Student: The target is a polymerase beta nucleotidyltransferase domain-containing protein from the Asgard group.

Target sequence: MERKLLERLKKDFSKLAKDPEVLAILLYGSHARGEASSRSDIDICIVAPKTKDQVELLRKAWREVGGKYDLWLFEELPLYIQAEIIDTHKVVYCKDLPELFEYFYPYRKRIAEFRYRQKMALGDGLDS

Starting minibinder: GLEAIKRALAELLKEIQKALFREMDRRVEEVYQEAERRGSARSPAEVEREAREVARSMFSATKRFQRRYLRLLQ

Modelled complex:
């Protein structure tokens, strides 16, 4: 199931993958976690940190793939969803994996700092 | 014209989505703040699980909103 879905995604996003602003196209959510049913949403994240126009890039993507997928730009998403993507994604397309890893690094740091601070706050309450 | 209207609607949808994501962040922070006020009633793992569920639930609602109005942007 996952292999067939990824093959379909690579085909459907092949045109968008040629856009020079697109660094990566990632599957996340229940399908990436292996928890999806046949009726689950298919969650797609477009990583395009250097895009000059986020709205037009998303409109272009919607025109090319239609309403089959829930499409978001990585930078639009709230921290908890960004963390899920970084932790669980499957790669549909990536222009340069080292570049994607470097792009994610400051987000990984921010997420780790948030998690650490919450643990320390709760740990102080537990130790008291 | 039509394309200008579609662009304006896309910008409005983006602003609405940003507000919903800020509310999601606020609700997640409330989960941690409530846990801190209660002290050792729950483990850090349980609080984190609740925060993650709140985030996923609100994101699911935001996706339903976007899907409903996506066709206005085409």

The structures and binding changes for each variant are a model's predictions, not measurements.

What impact does R67F have on binding strength?

Tutor: Predicted binding strength is unaffected. In the binder's second helix, R67 forms salt bridges with target D41 and D70. Phenylalanine gives these up and rests against target W62, so aromatic packing may offset the lost charge pairs. The starting design remains the parent, on which the next substitution is made.

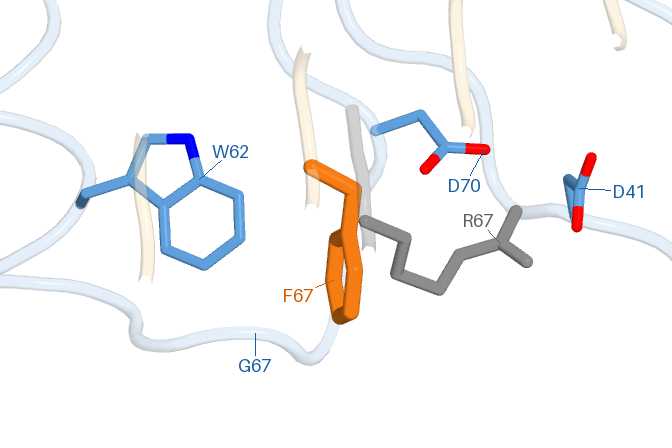
R67F near target D41, W62 and D70, with the old side chain in gray, the new in orange and target residues in blue. These views use one predicted model apiece and draw its polar contacts as dashes; some don't hold up in repeat predictions, and the text doesn't count them.

Student: Does F21K improve, impair or maintain binding?

Tutor: It likely maintains predicted binding, and the parent stays. F21, in the first helix, lies against target W72, E76, L77 and P78. Lysine keeps the loop contacts with L77 and P78 and adds a hydrogen bond to the L77 backbone, which may make up for losing the other two.

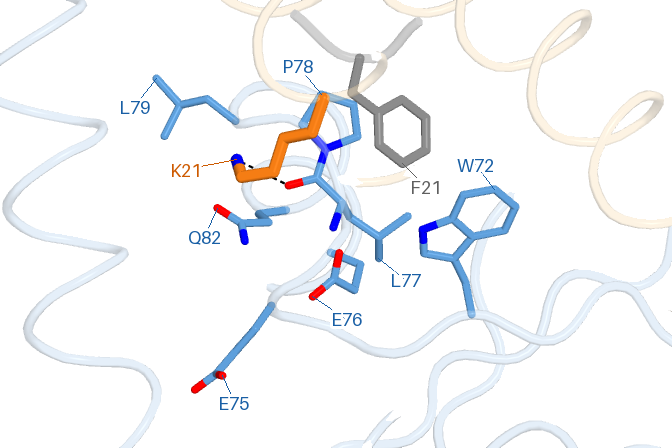
F21K with target W72, E76, L77 and P78.

Student: Would Q66R make the binder better?

Tutor: Probably, yes: it is predicted to bind better. Q66, in the second helix, touches target W72. Arginine keeps that contact, reaches target W62 and hydrogen bonds to the backbone of target L71, in a strand. Its length and flat, hydrogen-donating tip plausibly suit these tryptophans and the nearby backbone. Although binder K14 loses its salt bridge to target E76, and binder T62 leaves W72, this design becomes the parent.

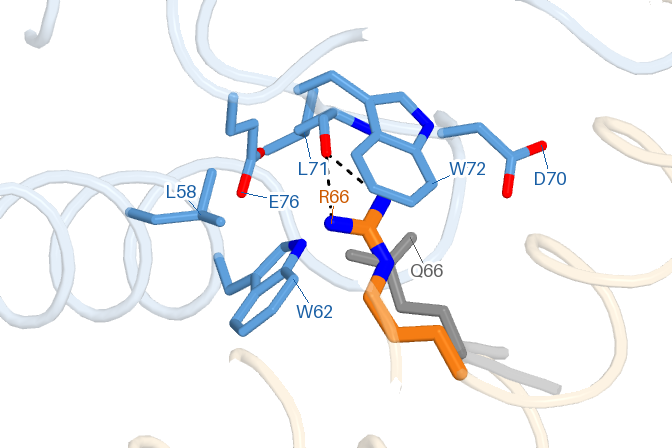
Q66R among target W62, L71, W72 and E76.

Student: How does Q74R affect binding strength?

Tutor: It is expected to stay about the same. Q74, the binder's terminal residue, only grazes target W62, while arginine settles against the ring. A chain end is often mobile, which may limit the value of that contact. The parent keeps Q74.

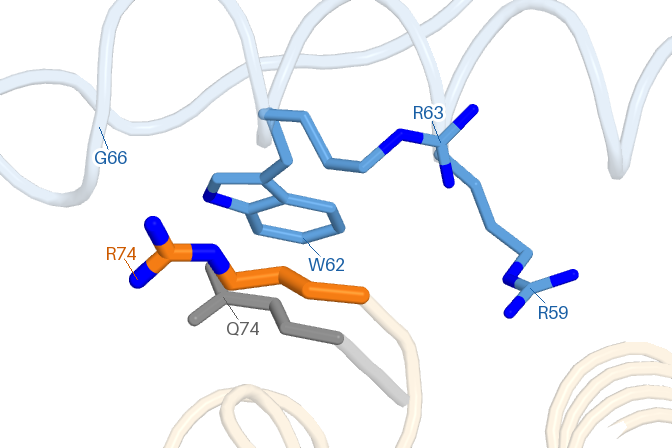
Q74R beside target R59, W62 and R63.

Student: What is your estimate for R56E?

Tutor: Modelled binding is likely maintained. R56, in the second helix, pairs with target E84 but also sits near the positive target R33. Glutamate has no lasting contact with the target, so an attraction and a repulsion disappear together and may cancel. The parent is unchanged.

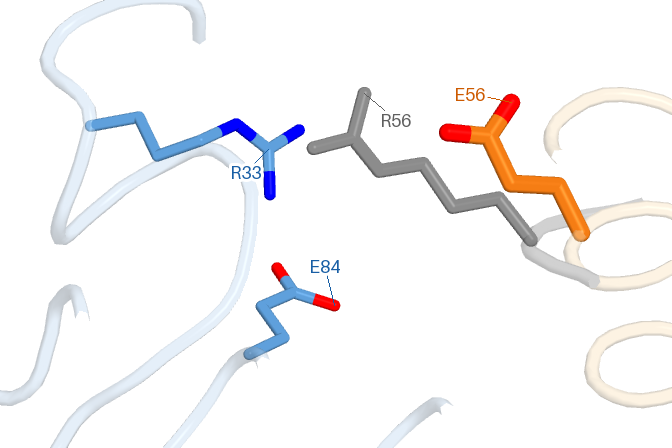
R56E with target R33 and E84.

Student: Would E36Q give a better binder?

Tutor: Probably not; the prediction looks unchanged. At this first-helix position, glutamate and glutamine both lean on target A121. They are similar in size, and touching an alanine presumably needs no charge. E36 stays.

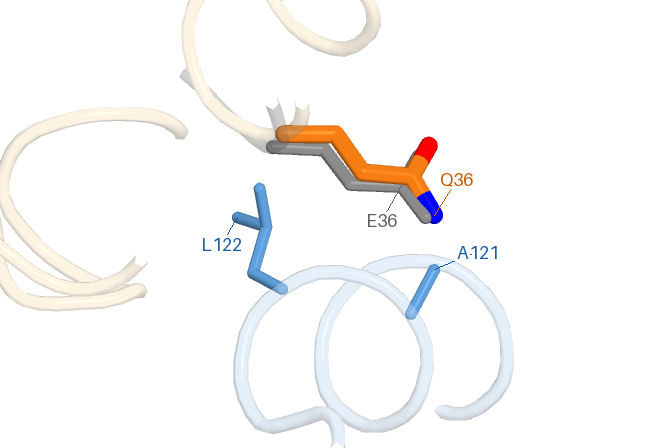
E36Q next to target A121 and L122.

Student: What does R7L do to binding strength?

Tutor: Predicted binding strength decreases. R7, early in the first helix, makes salt bridges with target D53 and E56 and lies against V55. Leucine manages only a packing contact with E56. The likely cause is that a short, nonpolar side chain cannot complement this acidic patch. The parent retains R7.

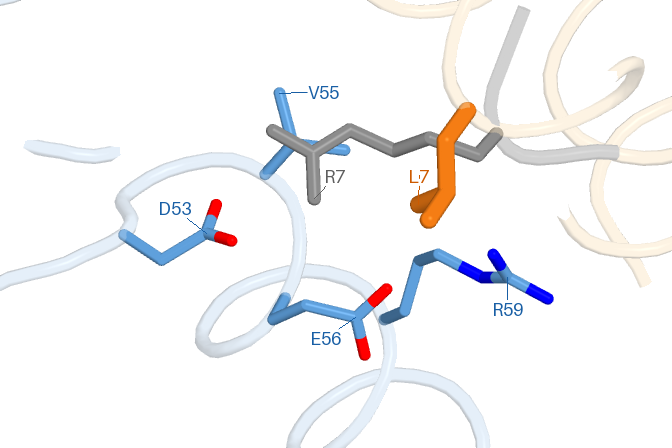
R7L with target D53, V55 and E56.

Student: Is E29D likely to improve, impair or maintain binding?

Tutor: It is predicted to maintain it. E29, in the first helix, just brushes target Q118, and the shorter aspartate makes no consistent contact. There seems to be little to lose here, and the substitution is not carried forward.

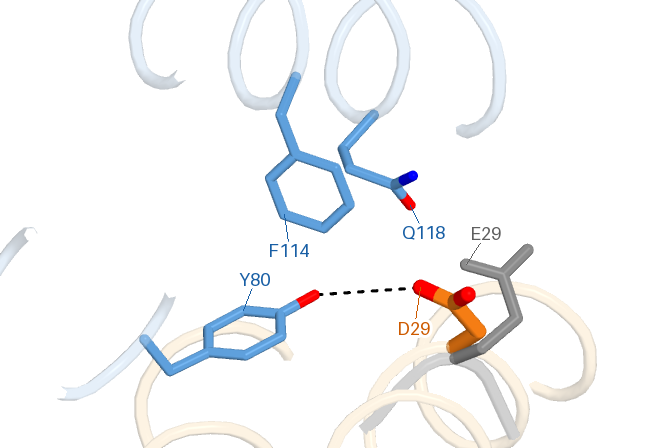
E29D near target Y80, F114 and Q118.

Student: Would the binder be better with R66F?

Tutor: Probably not; it looks worse in the model. The parent's arginine engages target W62, W72 and the L71 backbone, whereas phenylalanine only skims W72. Its rigid ring cannot donate the hydrogen bond and apparently fits the tryptophans poorly. Binder Q17 and D25 gain contacts with target E76 and P78, respectively, without rescuing the design. R66 stays.

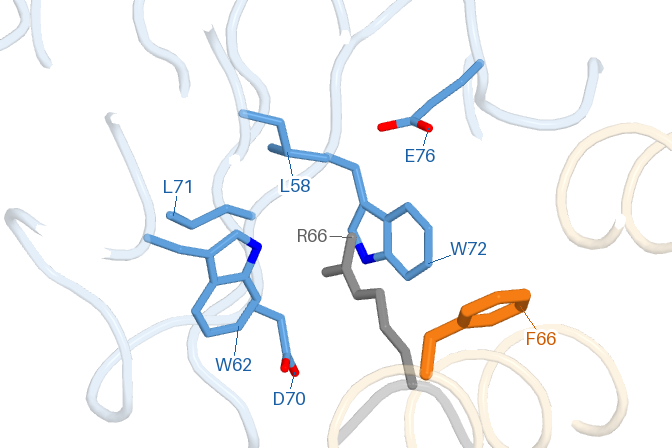
R66F among target W62, L71 and W72.

Student: What is the impact of L73M?

Tutor: Computed binding strength is unaffected. L73, at the end of the second helix, touches target W62 and hydrogen bonds through its own backbone to target R59. Methionine keeps the bond but loses the W62 contact, suggesting that this packing matters little. The parent stands.

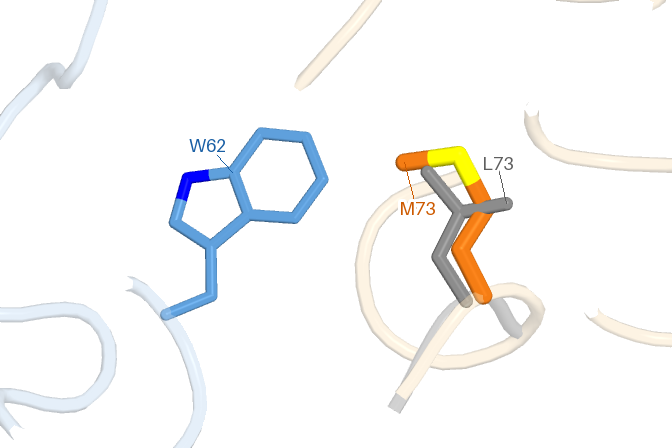
L73M beside target W62.

Student: And does L73S improve, impair or maintain binding?

Tutor: It likely maintains modelled binding. Small, polar serine also loses target W62 while preserving the bond to target R59. That bond uses the binder's main chain, so it need not depend on a hydrophobic side chain. L73 stays.

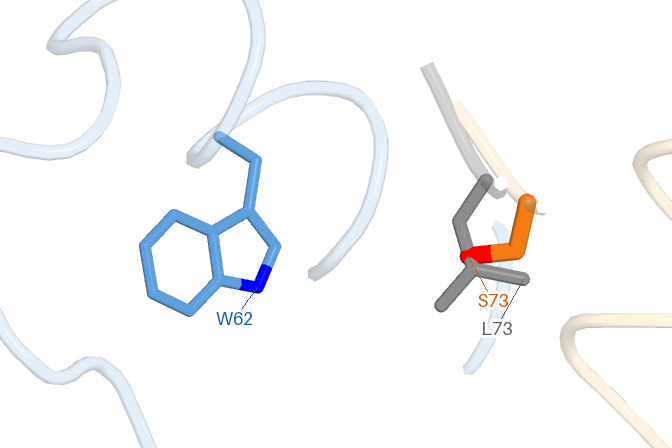
L73S beside target W62.

Student: Would R27A make the binder better?

Tutor: Probably not; predicted binding looks unchanged. Neither arginine nor alanine at this first-helix position holds a contact with the target, so trimming the side chain appears to take nothing from the interface. The parent keeps R27.

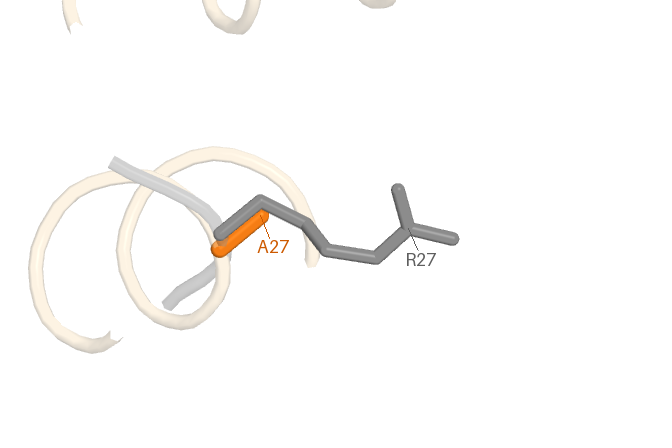
R27A, with no target residue close enough to be drawn.

Student: How does binding strength respond to L73A?

Tutor: It is predicted to hold steady, and the parent stays. Alanine gives up target W62 and retains the main-chain bond to target R59. Together with methionine and serine, this suggests that the leucine side chain is dispensable.

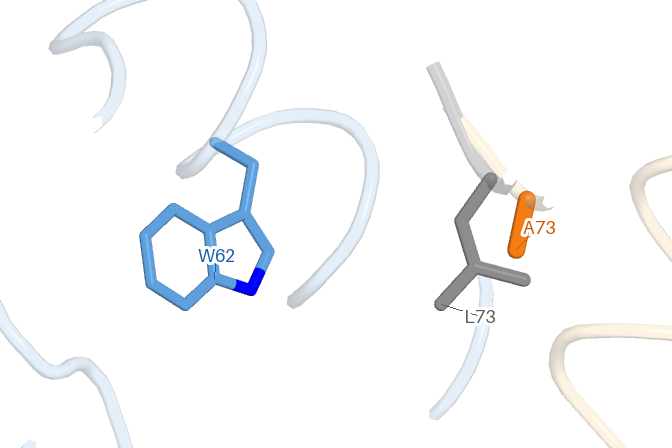
L73A beside target W62.

Student: What would you estimate for R52F?

Tutor: It likely maintains computed binding. R52, in the second helix, rests on target Y80, and phenylalanine touches both Y80 and A83. Binder E48 also gains a salt bridge with target R115, while binder E36 loses target A121. The contacts do not make clear why the gains bring no benefit. R52 stays.

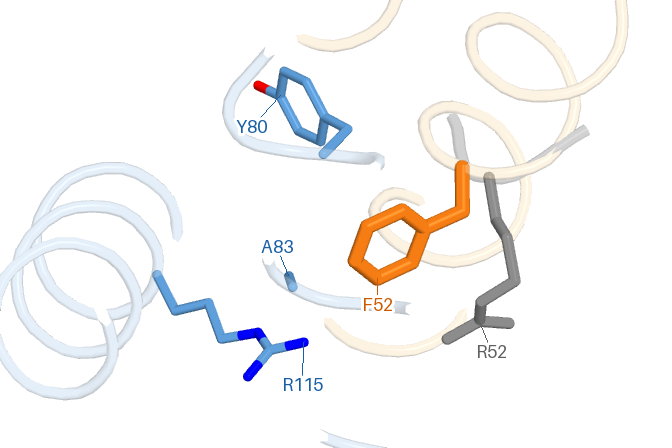
R52F with target Y80, A83 and R115.

Student: Would F21Y make for a better binder?

Tutor: Probably not; the prediction looks far worse. Tyrosine keeps target L77 and P78 but loses W72 and E76. Lysine loses those same partners in the starting design without penalty, so that alone cannot explain the drop. Perhaps the hydroxyl on a rigid ring is hard to accommodate where flexible lysine can adjust. Binder K6 and R52 also come near the like-charged target R59 and R115, respectively, but the cause remains uncertain. The parent keeps F21.

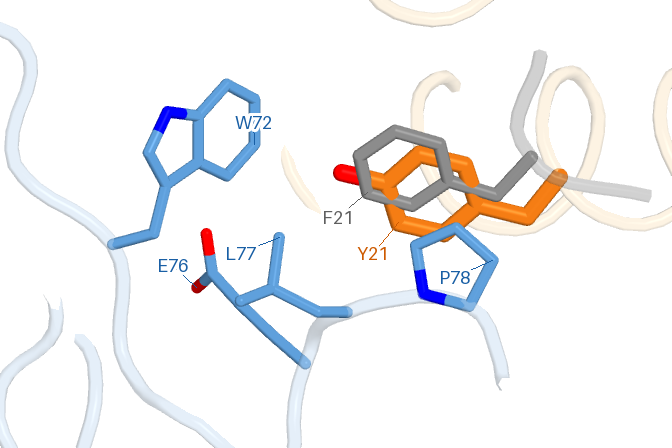
F21Y with target W72, E76, L77 and P78.

Student: What effect does R56N have on binding strength?

Tutor: Essentially none is predicted. Like glutamate, asparagine drops both the salt bridge to target E84 and the unfavorable approach to target R33, again suggesting a balance. Binder F59 and K63 also lose their respective packing against target Y28 and W72. The parent is unchanged.

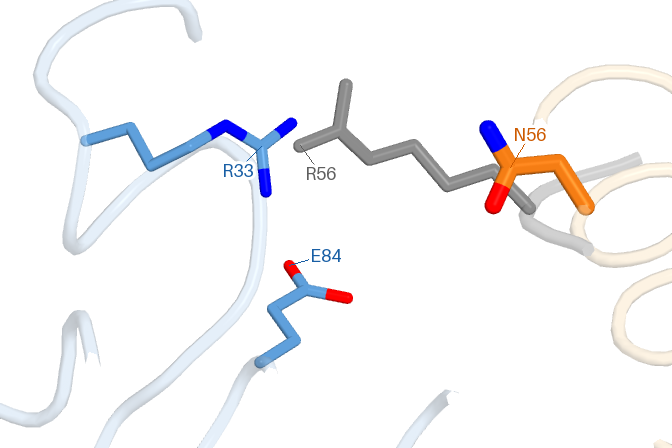
R56N with target R33 and E84.

Student: Does E48Y improve, impair or maintain binding?

Tutor: It likely improves predicted binding. E48, in the second helix, hydrogen bonds to target Y80. Tyrosine instead lies against target L122 and D124 and hydrogen bonds to D124, which binder P44 now touches too. A ring with a polar tip plausibly suits a spot where a leucine sits near an aspartate. This design becomes the parent.

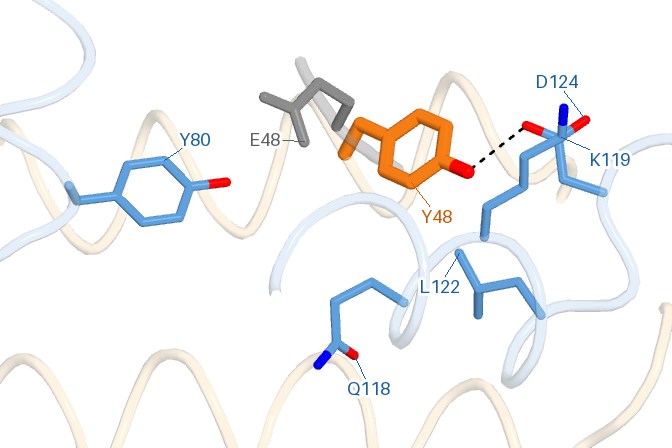
E48Y near target Y80, L122 and D124.

Student: Which design is best overall?

Tutor: Q66R+E48Y, which is predicted to bind far better than the starting design, with a confidently modelled interface.

Its sequence: GLEAIKRALAELLKEIQKALFREMDRRVEEVYQEAERRGSARSPAEVYREAREVARSMFSATKRFRRRYLRLLQ

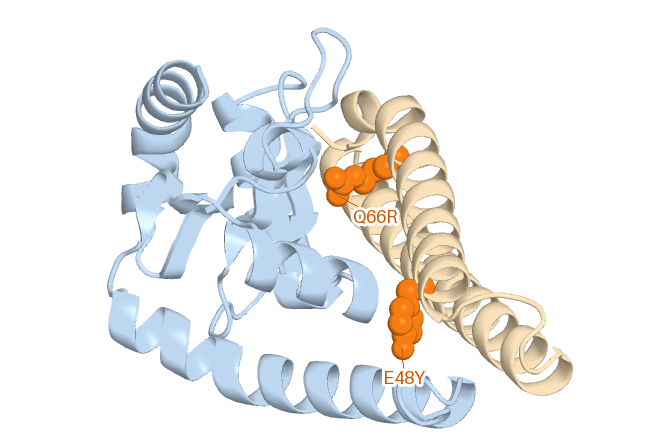
The whole final complex, with the target in pale blue, the binder in pale orange and the Q66R+E48Y side chains as orange spheres.

Student: What does this target want from a binder?

Tutor: The predictions favor side chains that combine packing with a hydrogen bond at two positions. One is arginine at binder position 66, which meets target W62, W72 and the L71 backbone, and in the final design also forms a salt bridge with E76. The other is tyrosine at position 48, against target L122 and D124. They also favor keeping a positive side chain at position 7, facing target D53 and E56. At position 21, against the target's L77 and P78 loop, phenylalanine serves, and lysine is tolerated in the starting design.

The modelled interface further includes binder F59 against target Y28, W72, L77 and I81, binder Y32 against target F114, Q118 and L122, and binder K63 paired with target D41 and D43. None of these is substituted, so their importance is inferred from contacts alone.

Binder positions 27, 29, 36, 52, 56, 67, 73 and 74 accept the substitutions tried without predicted gain, so an extra contact does not guarantee a better design. What the predictions disfavor is leucine at 7, phenylalanine at 66 and, most strongly, tyrosine at 21, even though it adds only a hydroxyl.